Student: Which surface of the target does this antibody Fv cover?

Tutor: The target is an ESX-1 secretion-associated protein from Nocardia, and the Fv lies across a largely helical face where acidic and basic side chains mingle with small nonpolar ones.

Student: Here is the target sequence: MSLPTQQEIFTNALRHLDLARAALAESRDWLASDWAGVETGLSLPREVGEQRTRVRTAISAAKNEVDDARHALHEALRHYAPPEHGRVLEDPRAEIADDRGTR

And the starting design: VH: QVQLQQSGAELMKPGASVKISCKATGYIFTLYTMEWVKQRPGHGLEWIGEIDPRSGITNYNEKFKGKATFTADTSSNTAYMQLSSLTSEDSAVYYCAREPAVSIDDGDYWGQGTSVTVSS VL: DIKMTQSPSSMYASLGERVTITCKASQDIFKNVSWFQQKPGKSPKTLIYRADWLLDGVPSRFSGSGSGQDYSLTISSLEYEDMGIYYCLQDFEFPETFGSGTKLEIK

The two are predicted to dock like this:
């Protein structure tokens, strides 16, 4: 059993930050989605609409912080990885990819 | 290198439907939304909507609800937009575009465009 | 819907000149703005993400700035290849909305 290289550590961390970004984006997409009340002309109550906006703002801020971290890791990786493989990231959870393949 | 390759130009009759494909290479397809944009001369760029390939969630500009339908096939890394009940107003160039982001991916985030012409 | 008011609609500028294009959002968009360049007969090209993040491969003479409702794209020293139409896009709220475009022409 050997310890990972620094390149491996940064690559795996970046991969998980990519997944975190995708999850935040999906949450934003759900909050923006039409809901059943739209079909009947209903509007969100003012208080609910204000909280929805607060949540969307918070998600946007979190996504930006994740992007800052992704950029920093990407810059650190340029020290180690060749440019032609700048996004060649293996899924650190290969079982997740296999689950997708078996479904 | 990120590349989005769209299907070719379409000459259509009013009332028909057309399906435009957008094949993605050079990045992990399921990590980014795919956006669809319409461009007519004199009308600039219009956002049609987007699809999240991982979840299948779609968000449409209200102007295009009932007109455009998005799908994505994660086994082929291809997004699709179907336009229904075509009229002359639908004659345009249609682009797919991967959402912009701080990226480790180089390349072209916009497809080359698909011209749709609806003749009366 | 969030309106993106882009100005100017067109402009002439000389080689080497500093050019600034602005977009004003109808509400705070928390830097959720991108900038695009489109040359005649070509697809758009993404220049700037999140107000001020220059994408890889974009010349360093391009920069973005702004916060709140007010955002700008600057070309520090105009080059001939910079002619085209520039667009901003907000992606804070759906529907995403583009500015109306700025046609940049060189004298």
């Amino acid at each position: 059993m050997s310890l990972p290289t620094q390149q491996e550590i940064f690559t795996n961390a970046l991969r998980h930050l990519d997944l975190a970004r995708a999850a935040l984006a999906e949450s934003r997409d759900w909050l923006a989605s039409d809901w059943a009340g739209v079909e009947t002309g209903l509007s969100l109550p003012r208080e609910v609409g204000e909280q929805r906006t607060r949540v969307r703002t918070a998600i946007s801020a979190a996504k930006n912080e994740v992007d800052d971290a992704r950029h920093a890791l990407h810059e650190a990786l340029r020290h180690y990885a060749p440019p032609e493989h700048g996004r060649v990231l293996e899924d650190p959870r290969a079982e997740i990819a296999d689950d997708r393949g078996t479904r | 290198q990120v590349q989005l390759q769209q299907s070719g130009a379409e000459l259509m009759k009013p009332g028909a439907s057309v399906k435009i494909s957008c094949k993605a290479t050079g990045y992990i397809f399921t990590l980014y939304t795919m956006e669809w944009v319409k461009q007519r001369p004199g009308h600039g760029l219009e956002w049609i909507g987007e699809i999240d390939p991982r979840s299948g969630i779609t968000n449409y500009n209200e102007k295009f609800k009932g007109k455009a339908t998005f799908t994505a096939d994660t086994s082929s890394n291809t997004a699709y937009m179907q336009l229904s009940s075509l009229t002359s107003e639908d004659s345009a160039v249609y682009y797919c575009a991967r959402e912009p982001a701080v990226s480790i991916d180089d390349g072209d985030y916009w497809g080359q465009g698909t011209s749709v012409t609806v003749s009366s | 819907d969030i309106k993106m008011t882009q100005s100017p609609s067109s402009m002439y500028a000389s080689l080497g000149e500093r050019v600034t294009i602005t977009c004003k959002a109808s509400q705070d968009i928390f830097k959720n703005v991108s900038w695009f360049q489109q040359k005649p007969g070509k697809s758009p090209k993404t220049l700037i993400y999140r107000a001020d993040w220059l994408l890889d491969g974009v010349p360093s003479r391009f920069s973005g700035s702004g916060s709140g409702q007010d955002y700008s794209l600057t070309i520090s020293s105009l080059e001939y290849e910079d002619m085209g139409i520039y667009y901003c896009l907000q992606d804070f709220e759906f529907p995403e909305t583009f500015g109306s475009g700025t046609k940049l022409e060189i004298k």

Tutor: Numbering is sequential along each chain. Binder residues carry VH or VL, and unprefixed residues belong to the target. Every structure and binding outcome we discuss is computed, not measured.

Student: Round 1 is VH A101→V/V102→L, in CDR-H3. VH A101 grazes R21, while VH V102 rests on D67 and hydrogen-bonds to R70 through its backbone. What is the expected effect on binding?

Tutor: Little or none is expected, so the starting design remains our reference, the best so far. VH V101 packs against R21, and VH L102 keeps the backbone bond and reaches H71 and H74. The pose shifts and VH E99 loses its salt bridge to K63, so gains may cancel losses.

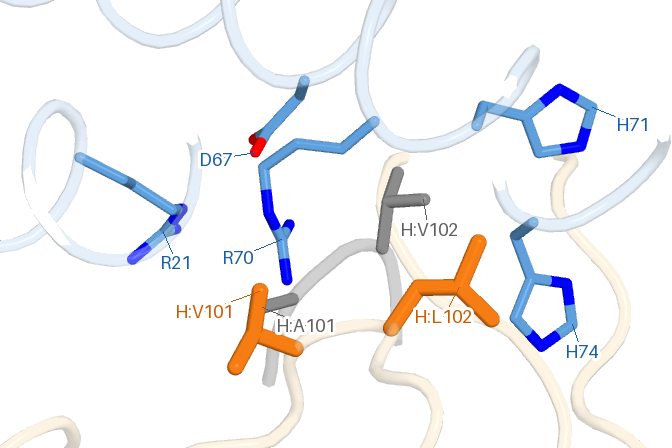
VH A101→V/V102→L near R21, R70, H71 and H74, with old side chains gray, new ones orange and target residues blue. These views use one predicted model apiece and draw its polar contacts as dashes; the text goes by what most predictions agree on, which may be fewer bonds.

Student: Round 2 is VH T33→R/VL F92→W. VH T33, in CDR-H1, brushes D29, and the backbone of VL F92, in CDR-L3, bonds to R56. How would engagement change?

Tutor: Predicted engagement is about the same, and the reference stands. VL W92 lies against S60, while VH R33 sits near the likewise positive R28. Packing might offset repulsion, but their effects aren't separated.

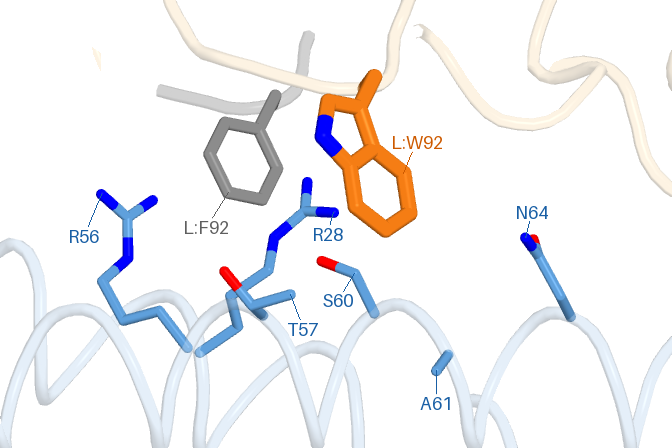
VL F92→W near R28, R56 and S60.

Student: Round 3 is VH I57→P/VL F30→N. VH I57, in CDR-H2, contacts D29 and W30, and VL F30, in CDR-L1, contacts T57. Keep or toss?

Tutor: Keep; predicted binding improves greatly, and both enter the reference. VH P57 covers the same two residues, while VL N30 hardly reaches N64. In a shifted pose, VH S55 gains hydrogen bonds to E26 and W30. Proline may settle the loop favorably, though neither substitution can be credited alone.

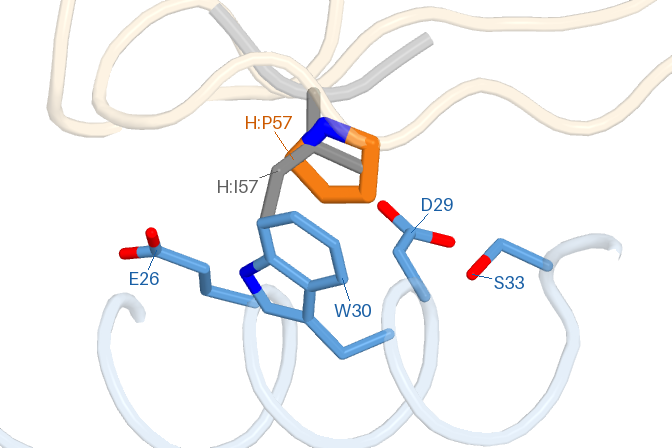
VH I57→P near E26, D29 and W30.

Student: Round 4 is VH S55→H/VL W53→E. VH S55 makes those two bonds, and VL W53, in CDR-L2, spans R70, H71 and H74. What effect is expected?

Tutor: Binding is expected to diminish sharply, so neither is adopted. No reliable pose emerges. Histidine may not fit the serine's space, and glutamate would give up a broad aromatic surface.

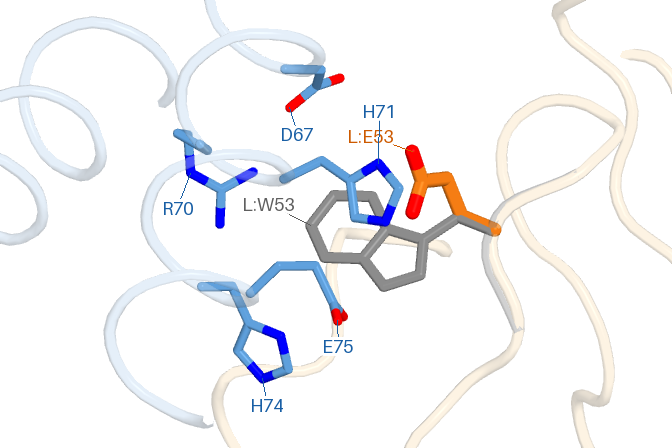
VL W53→E, laid onto the earlier pose, near R70, H71 and H74.

Student: Round 5 is VH T33→N alone, replacing the threonine that brushes D29. What happens to engagement?

Tutor: It is predicted to weaken greatly, so threonine stays. VH N33 hydrogen-bonds to D29, but the pose moves, VH N59 loses its own bond to D29, and the backbones of VL D91 and VL F92 release R28. The new bond seems to come at its neighbors' expense.

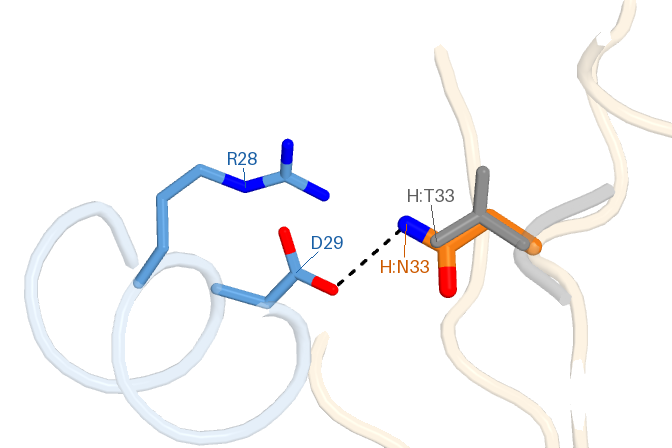
VH T33→N beside R28 and D29.

Student: Round 6 is VH N59→K/VL R50→S. VH N59, in CDR-H2, bonds to D29, while VL R50, in CDR-L2, leans on N64 and salt-bridges D68. Keep or toss?

Tutor: Toss; predicted binding is far worse, with no trustworthy placement of the Fv. Lysine near an aspartate looks attractive, but serine cannot replace the salt bridge to D68, which may be part of the cost.

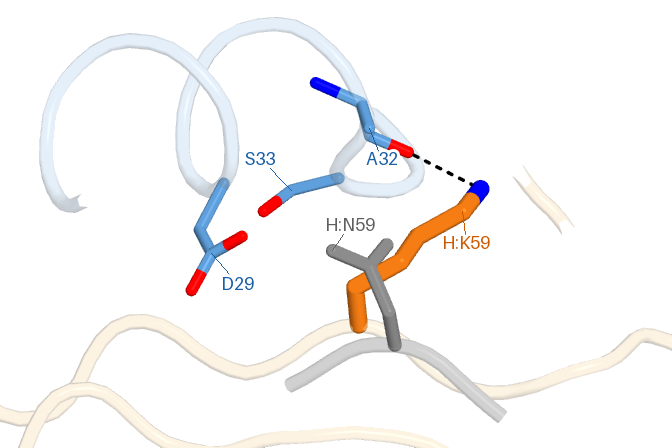
VH N59→K near D29, A32 and S33.

Student: Round 7 is VH L31→A/S103→D. VH L31, in CDR-H1, touches L19, and VH S103, in CDR-H3, just reaches H74. What should we expect for binding?

Tutor: A large predicted drop, leaving the reference as it is. The pose is uncertain, so I can only suggest that alanine sacrifices nonpolar contact or that the added charge disturbs CDR-H3.

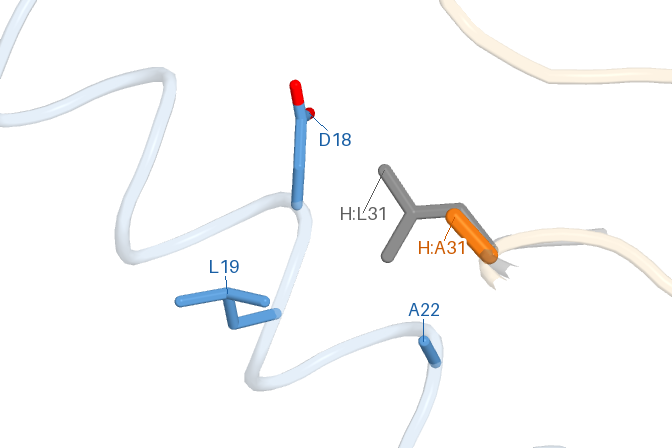
VH L31→A, laid onto the earlier pose, near D18, L19 and A22.

Student: Round 8 is VH T33→I/E99→Y. VH T33 skims D29, and VH E99, in CDR-H3, salt-bridges R21. How would engagement respond?

Tutor: It weakens greatly in the prediction, and both are dropped. There is no dependable pose to read, although removing an acidic partner of R21 is a plausible cause.

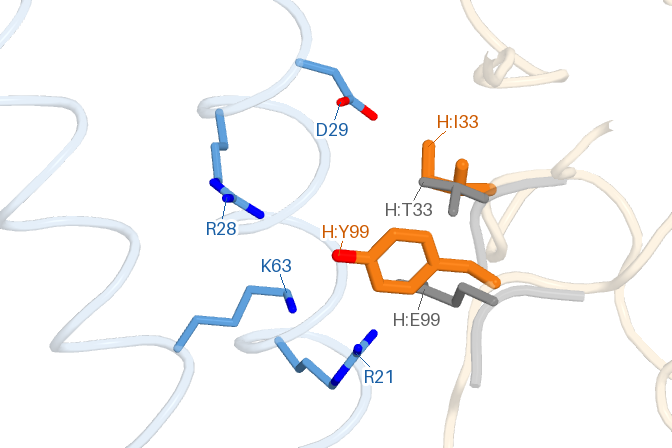
VH T33→I/E99→Y, laid onto the earlier pose, near R21, R28, D29 and K63.

Student: Round 9 is VH Y32→D/VL R50→P. VH Y32, in CDR-H1, now only grazes R21 and R70, and VL R50 holds N64 and D68. Is this one to keep?

Tutor: Toss it; computed binding worsens greatly. The pose shifts, VH D32 finds no lasting partner, and VL P50 rests on D67. Losing the D68 salt bridge is again a suspect, though both replacements of VL R50 come with another substitution.

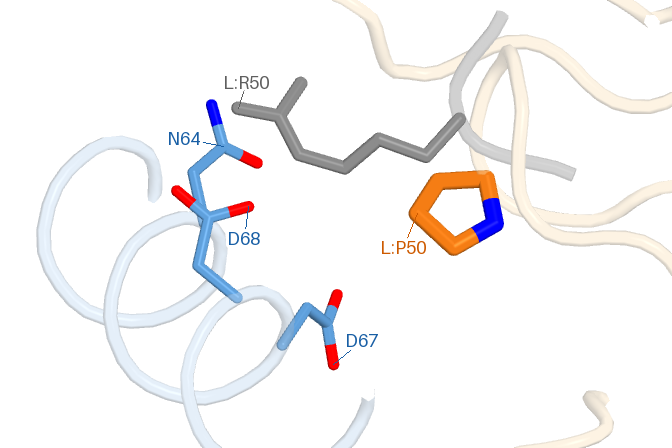
VL R50→P near N64, D67 and D68.

Student: Round 10 is VH D52→F, in CDR-H2. The aspartate lies against E26 and close to D29. What is the expected effect?

Tutor: It is expected to enhance binding, and joins the reference. VH F52 spreads over A22, A25 and E26. As the pose adjusts, VH I28 meets R93, and VH L31 gains contact with A22 and a backbone bond to R21. The ring probably relieves repulsion between acids while covering the nonpolar patch formed by the two alanines.

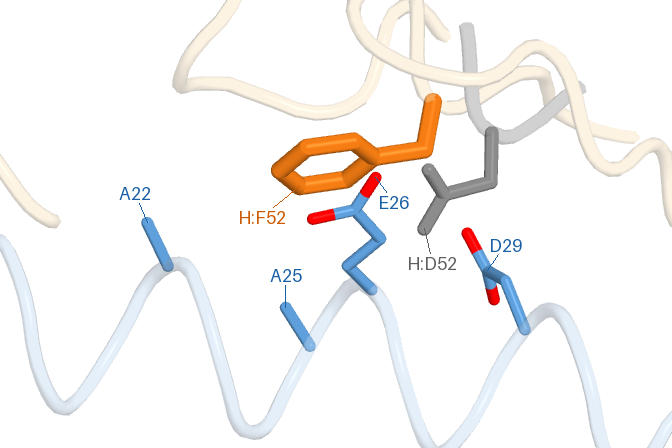
VH D52→F near A22, A25, E26 and D29.

Student: Round 11 is VH I28→D/P57→Q. VH I28, in CDR-H1, rests on R93, and VH P57 on D29 and W30. How would this alter engagement?

Tutor: Modelled engagement weakens, so the reference holds. VH Q57 retains both contacts and adds a hydrogen bond to S33, but VH D28 forms no stable contact, even with R93. The pose shifts, with VH L31 leaving R93 and VH Y32 leaving D18, so a loosened CDR-H1 may outweigh the gain.

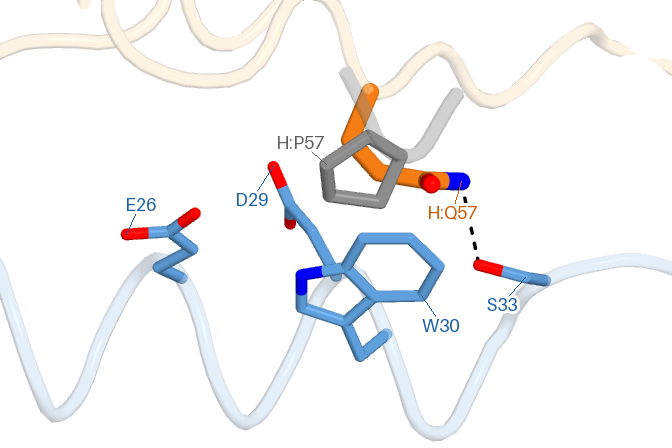
VH P57→Q near D29, W30 and S33.

Student: Round 12 is VH T33→E/VL W53→Y. VH T33 lightly touches A25 and D29, and VL W53 covers R70, H71 and H74. Keep or toss?

Tutor: Keep; predicted binding improves, and this becomes the reference. VH E33 salt-bridges both R21 and R28. VL Y53 packs against D68 and H71 and hydrogen-bonds to D68. An acid between two arginines and a hydroxyl beside an aspartate could both contribute.

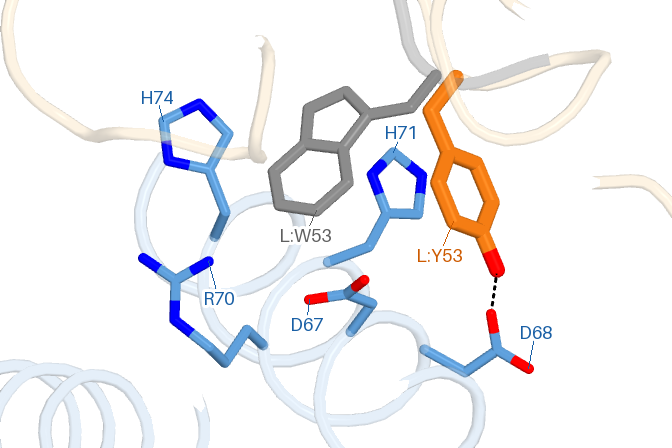
VL W53→Y near D68, R70, H71 and H74.

Student: Round 13 is VH E33→Y/F52→M, replacing that bridging glutamate and the ring over A22, A25 and E26. What is expected for binding?

Tutor: It is expected to fall steeply, so neither carries forward. VH Y33 hydrogen-bonds to D29 and the backbone of A25, but both salt bridges vanish, and VH M52 contacts only E26. Either lost charge pairing or uncovered alanines could be responsible.

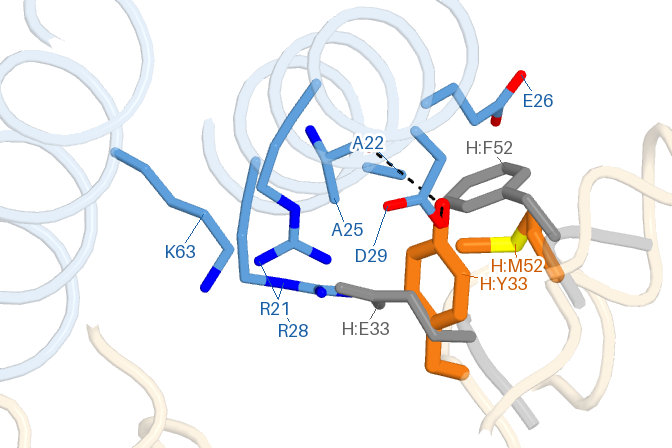
VH E33→Y/F52→M near R21, A22, A25, E26, R28 and D29.

Student: Round 14 is VH I28→T/Y32→R. VH I28 touches R93 and A94. VH Y32 hydrogen-bonds to D18 and R93 and lies against D18 and R21. How would engagement change?

Tutor: Hardly at all in the prediction, and the reference stays. VH T28 has no persistent contact, and VH R32 brings positive charge near R21 and R70. The contacts don't explain why this is tolerated.

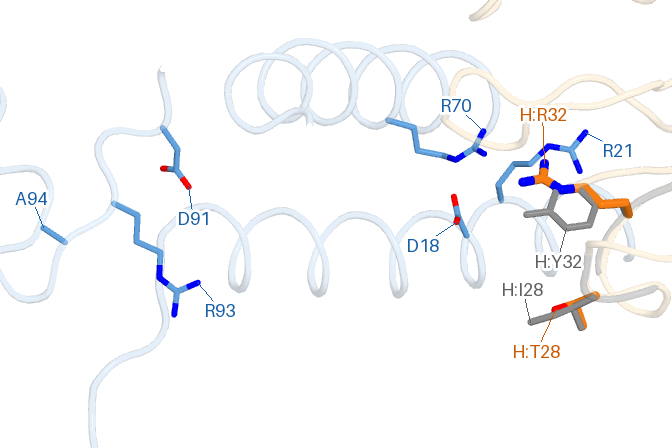
VH I28→T/Y32→R near D18, R21, R70, R93 and A94.

Student: Round 15 is VH Y32→F/V102→P. The tyrosine has those same partners, while VH V102 touches H71 and H74 and bonds to R70 through its backbone. Keep or toss?

Tutor: Either, as predicted binding is about the same; the reference is unchanged. VH F32 rests on R21, and VH P102 still meets both histidines. The hydrogen bonds from both positions disappear, suggesting that they add little.

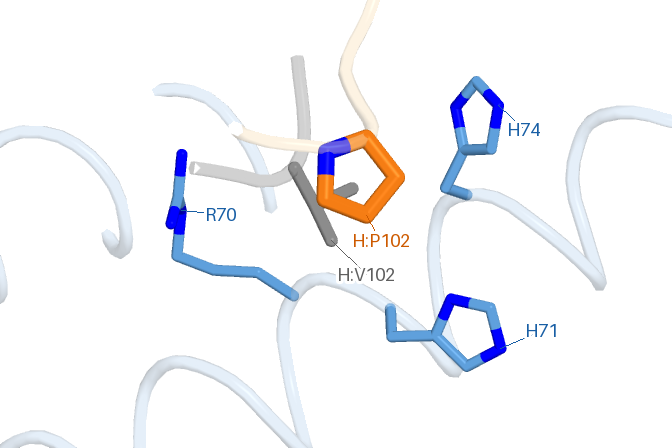
VH V102→P near R70, H71 and H74.

Student: Round 16 is VH E33→W alone, at the glutamate paired with R21 and R28. What effect should we expect?

Tutor: Binding is expected to diminish greatly, so glutamate stays. VH W33 packs against A25 and D29 and hydrogen-bonds to D29, but cannot bridge the arginines. This single substitution shows the position matters, probably through charge, though bulk may also count.

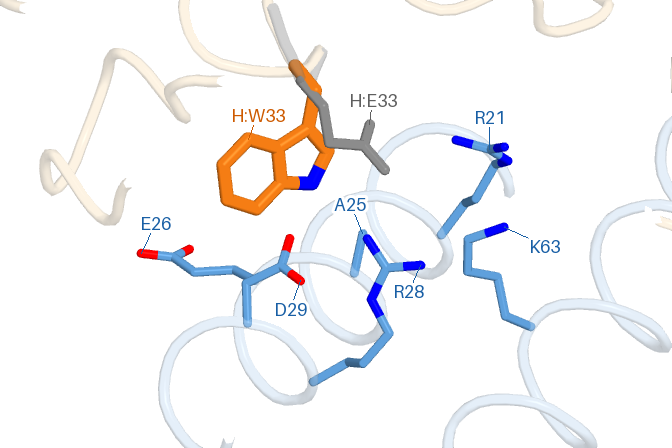
VH E33→W near R21, A25, R28 and D29.

Student: Round 17 is VH Y32→F by itself, at the tyrosine bonded to D18 and R93. What does that do to engagement?

Tutor: It leaves predicted engagement essentially unchanged, and the reference keeps tyrosine. VH F32 retains only the packing against R21, so the hydroxyl appears dispensable.

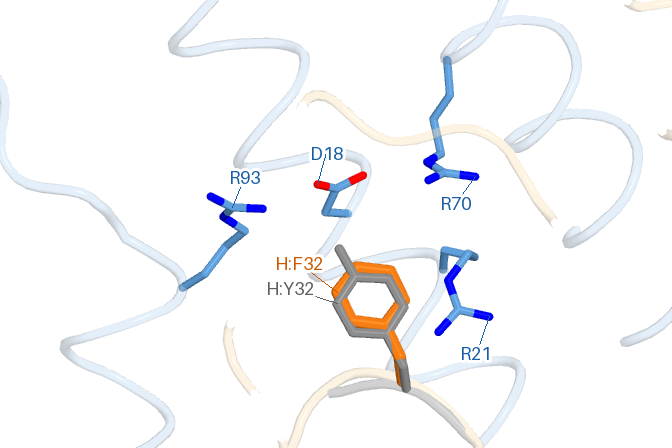
VH Y32→F near D18, R21 and R93.

Student: Round 18 is VH F52→L/T58→S, in CDR-H2. VH F52 covers A22, A25 and E26, while VH T58 scarcely meets S33. Keep or toss?

Tutor: Toss; predicted binding is much worse. VH L52 reaches only E26, and VH S58 has no regular partner. Like methionine, leucine leaves the alanines uncovered, which suggests the broad ring matters, although neither replacement is tested alone.

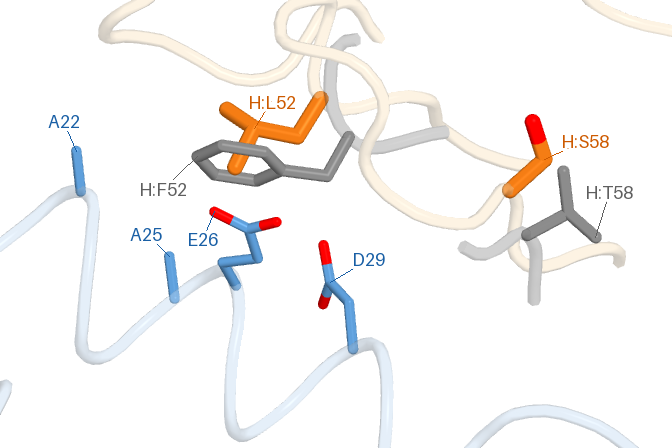
VH F52→L/T58→S near A22, A25, E26 and D29.

Student: Which design comes out best overall?

Tutor: The reference from round 12, carrying VH T33→E/D52→F/I57→P and VL F30→N/W53→Y. It is predicted to bind far better than the start, with a confidently modelled interface. Its sequence is: VH: QVQLQQSGAELMKPGASVKISCKATGYIFTLYEMEWVKQRPGHGLEWIGEIFPRSGPTNYNEKFKGKATFTADTSSNTAYMQLSSLTSEDSAVYYCAREPAVSIDDGDYWGQGTSVTVSS VL: DIKMTQSPSSMYASLGERVTITCKASQDINKNVSWFQQKPGKSPKTLIYRADYLLDGVPSRFSGSGSGQDYSLTISSLEYEDMGIYYCLQDFEFPETFGSGTKLEIK

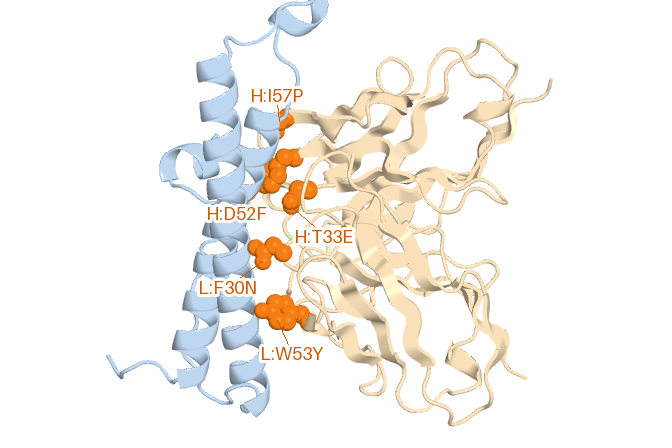
The whole final complex, with the target pale blue, the binder pale orange and side chains that differ from the start as orange spheres.

Student: So what does this target want from a binder?

Tutor: The predictions favor an acid at VH 33 to pair with R21 and R28, and a broad aromatic ring at VH 52 over A22 and A25. Nearby, they favor a small hydrogen-bonding residue at VH 55 for E26 and W30, and proline at VH 57 against D29 and W30. Around D68 and H71, they favor arginine at VL 50 and tyrosine at VL 53. The evidence for those last four positions comes from paired substitutions, so it is less direct.

VH 32 and VH 102 appear more forgiving. The predictions argue against an acid at VH 52, beside E26 and D29, and against giving up the salt bridge to D68. They also disfavor asparagine or a large aromatic at VH 33, where a new hydrogen bond to D29 comes with the loss of other contacts.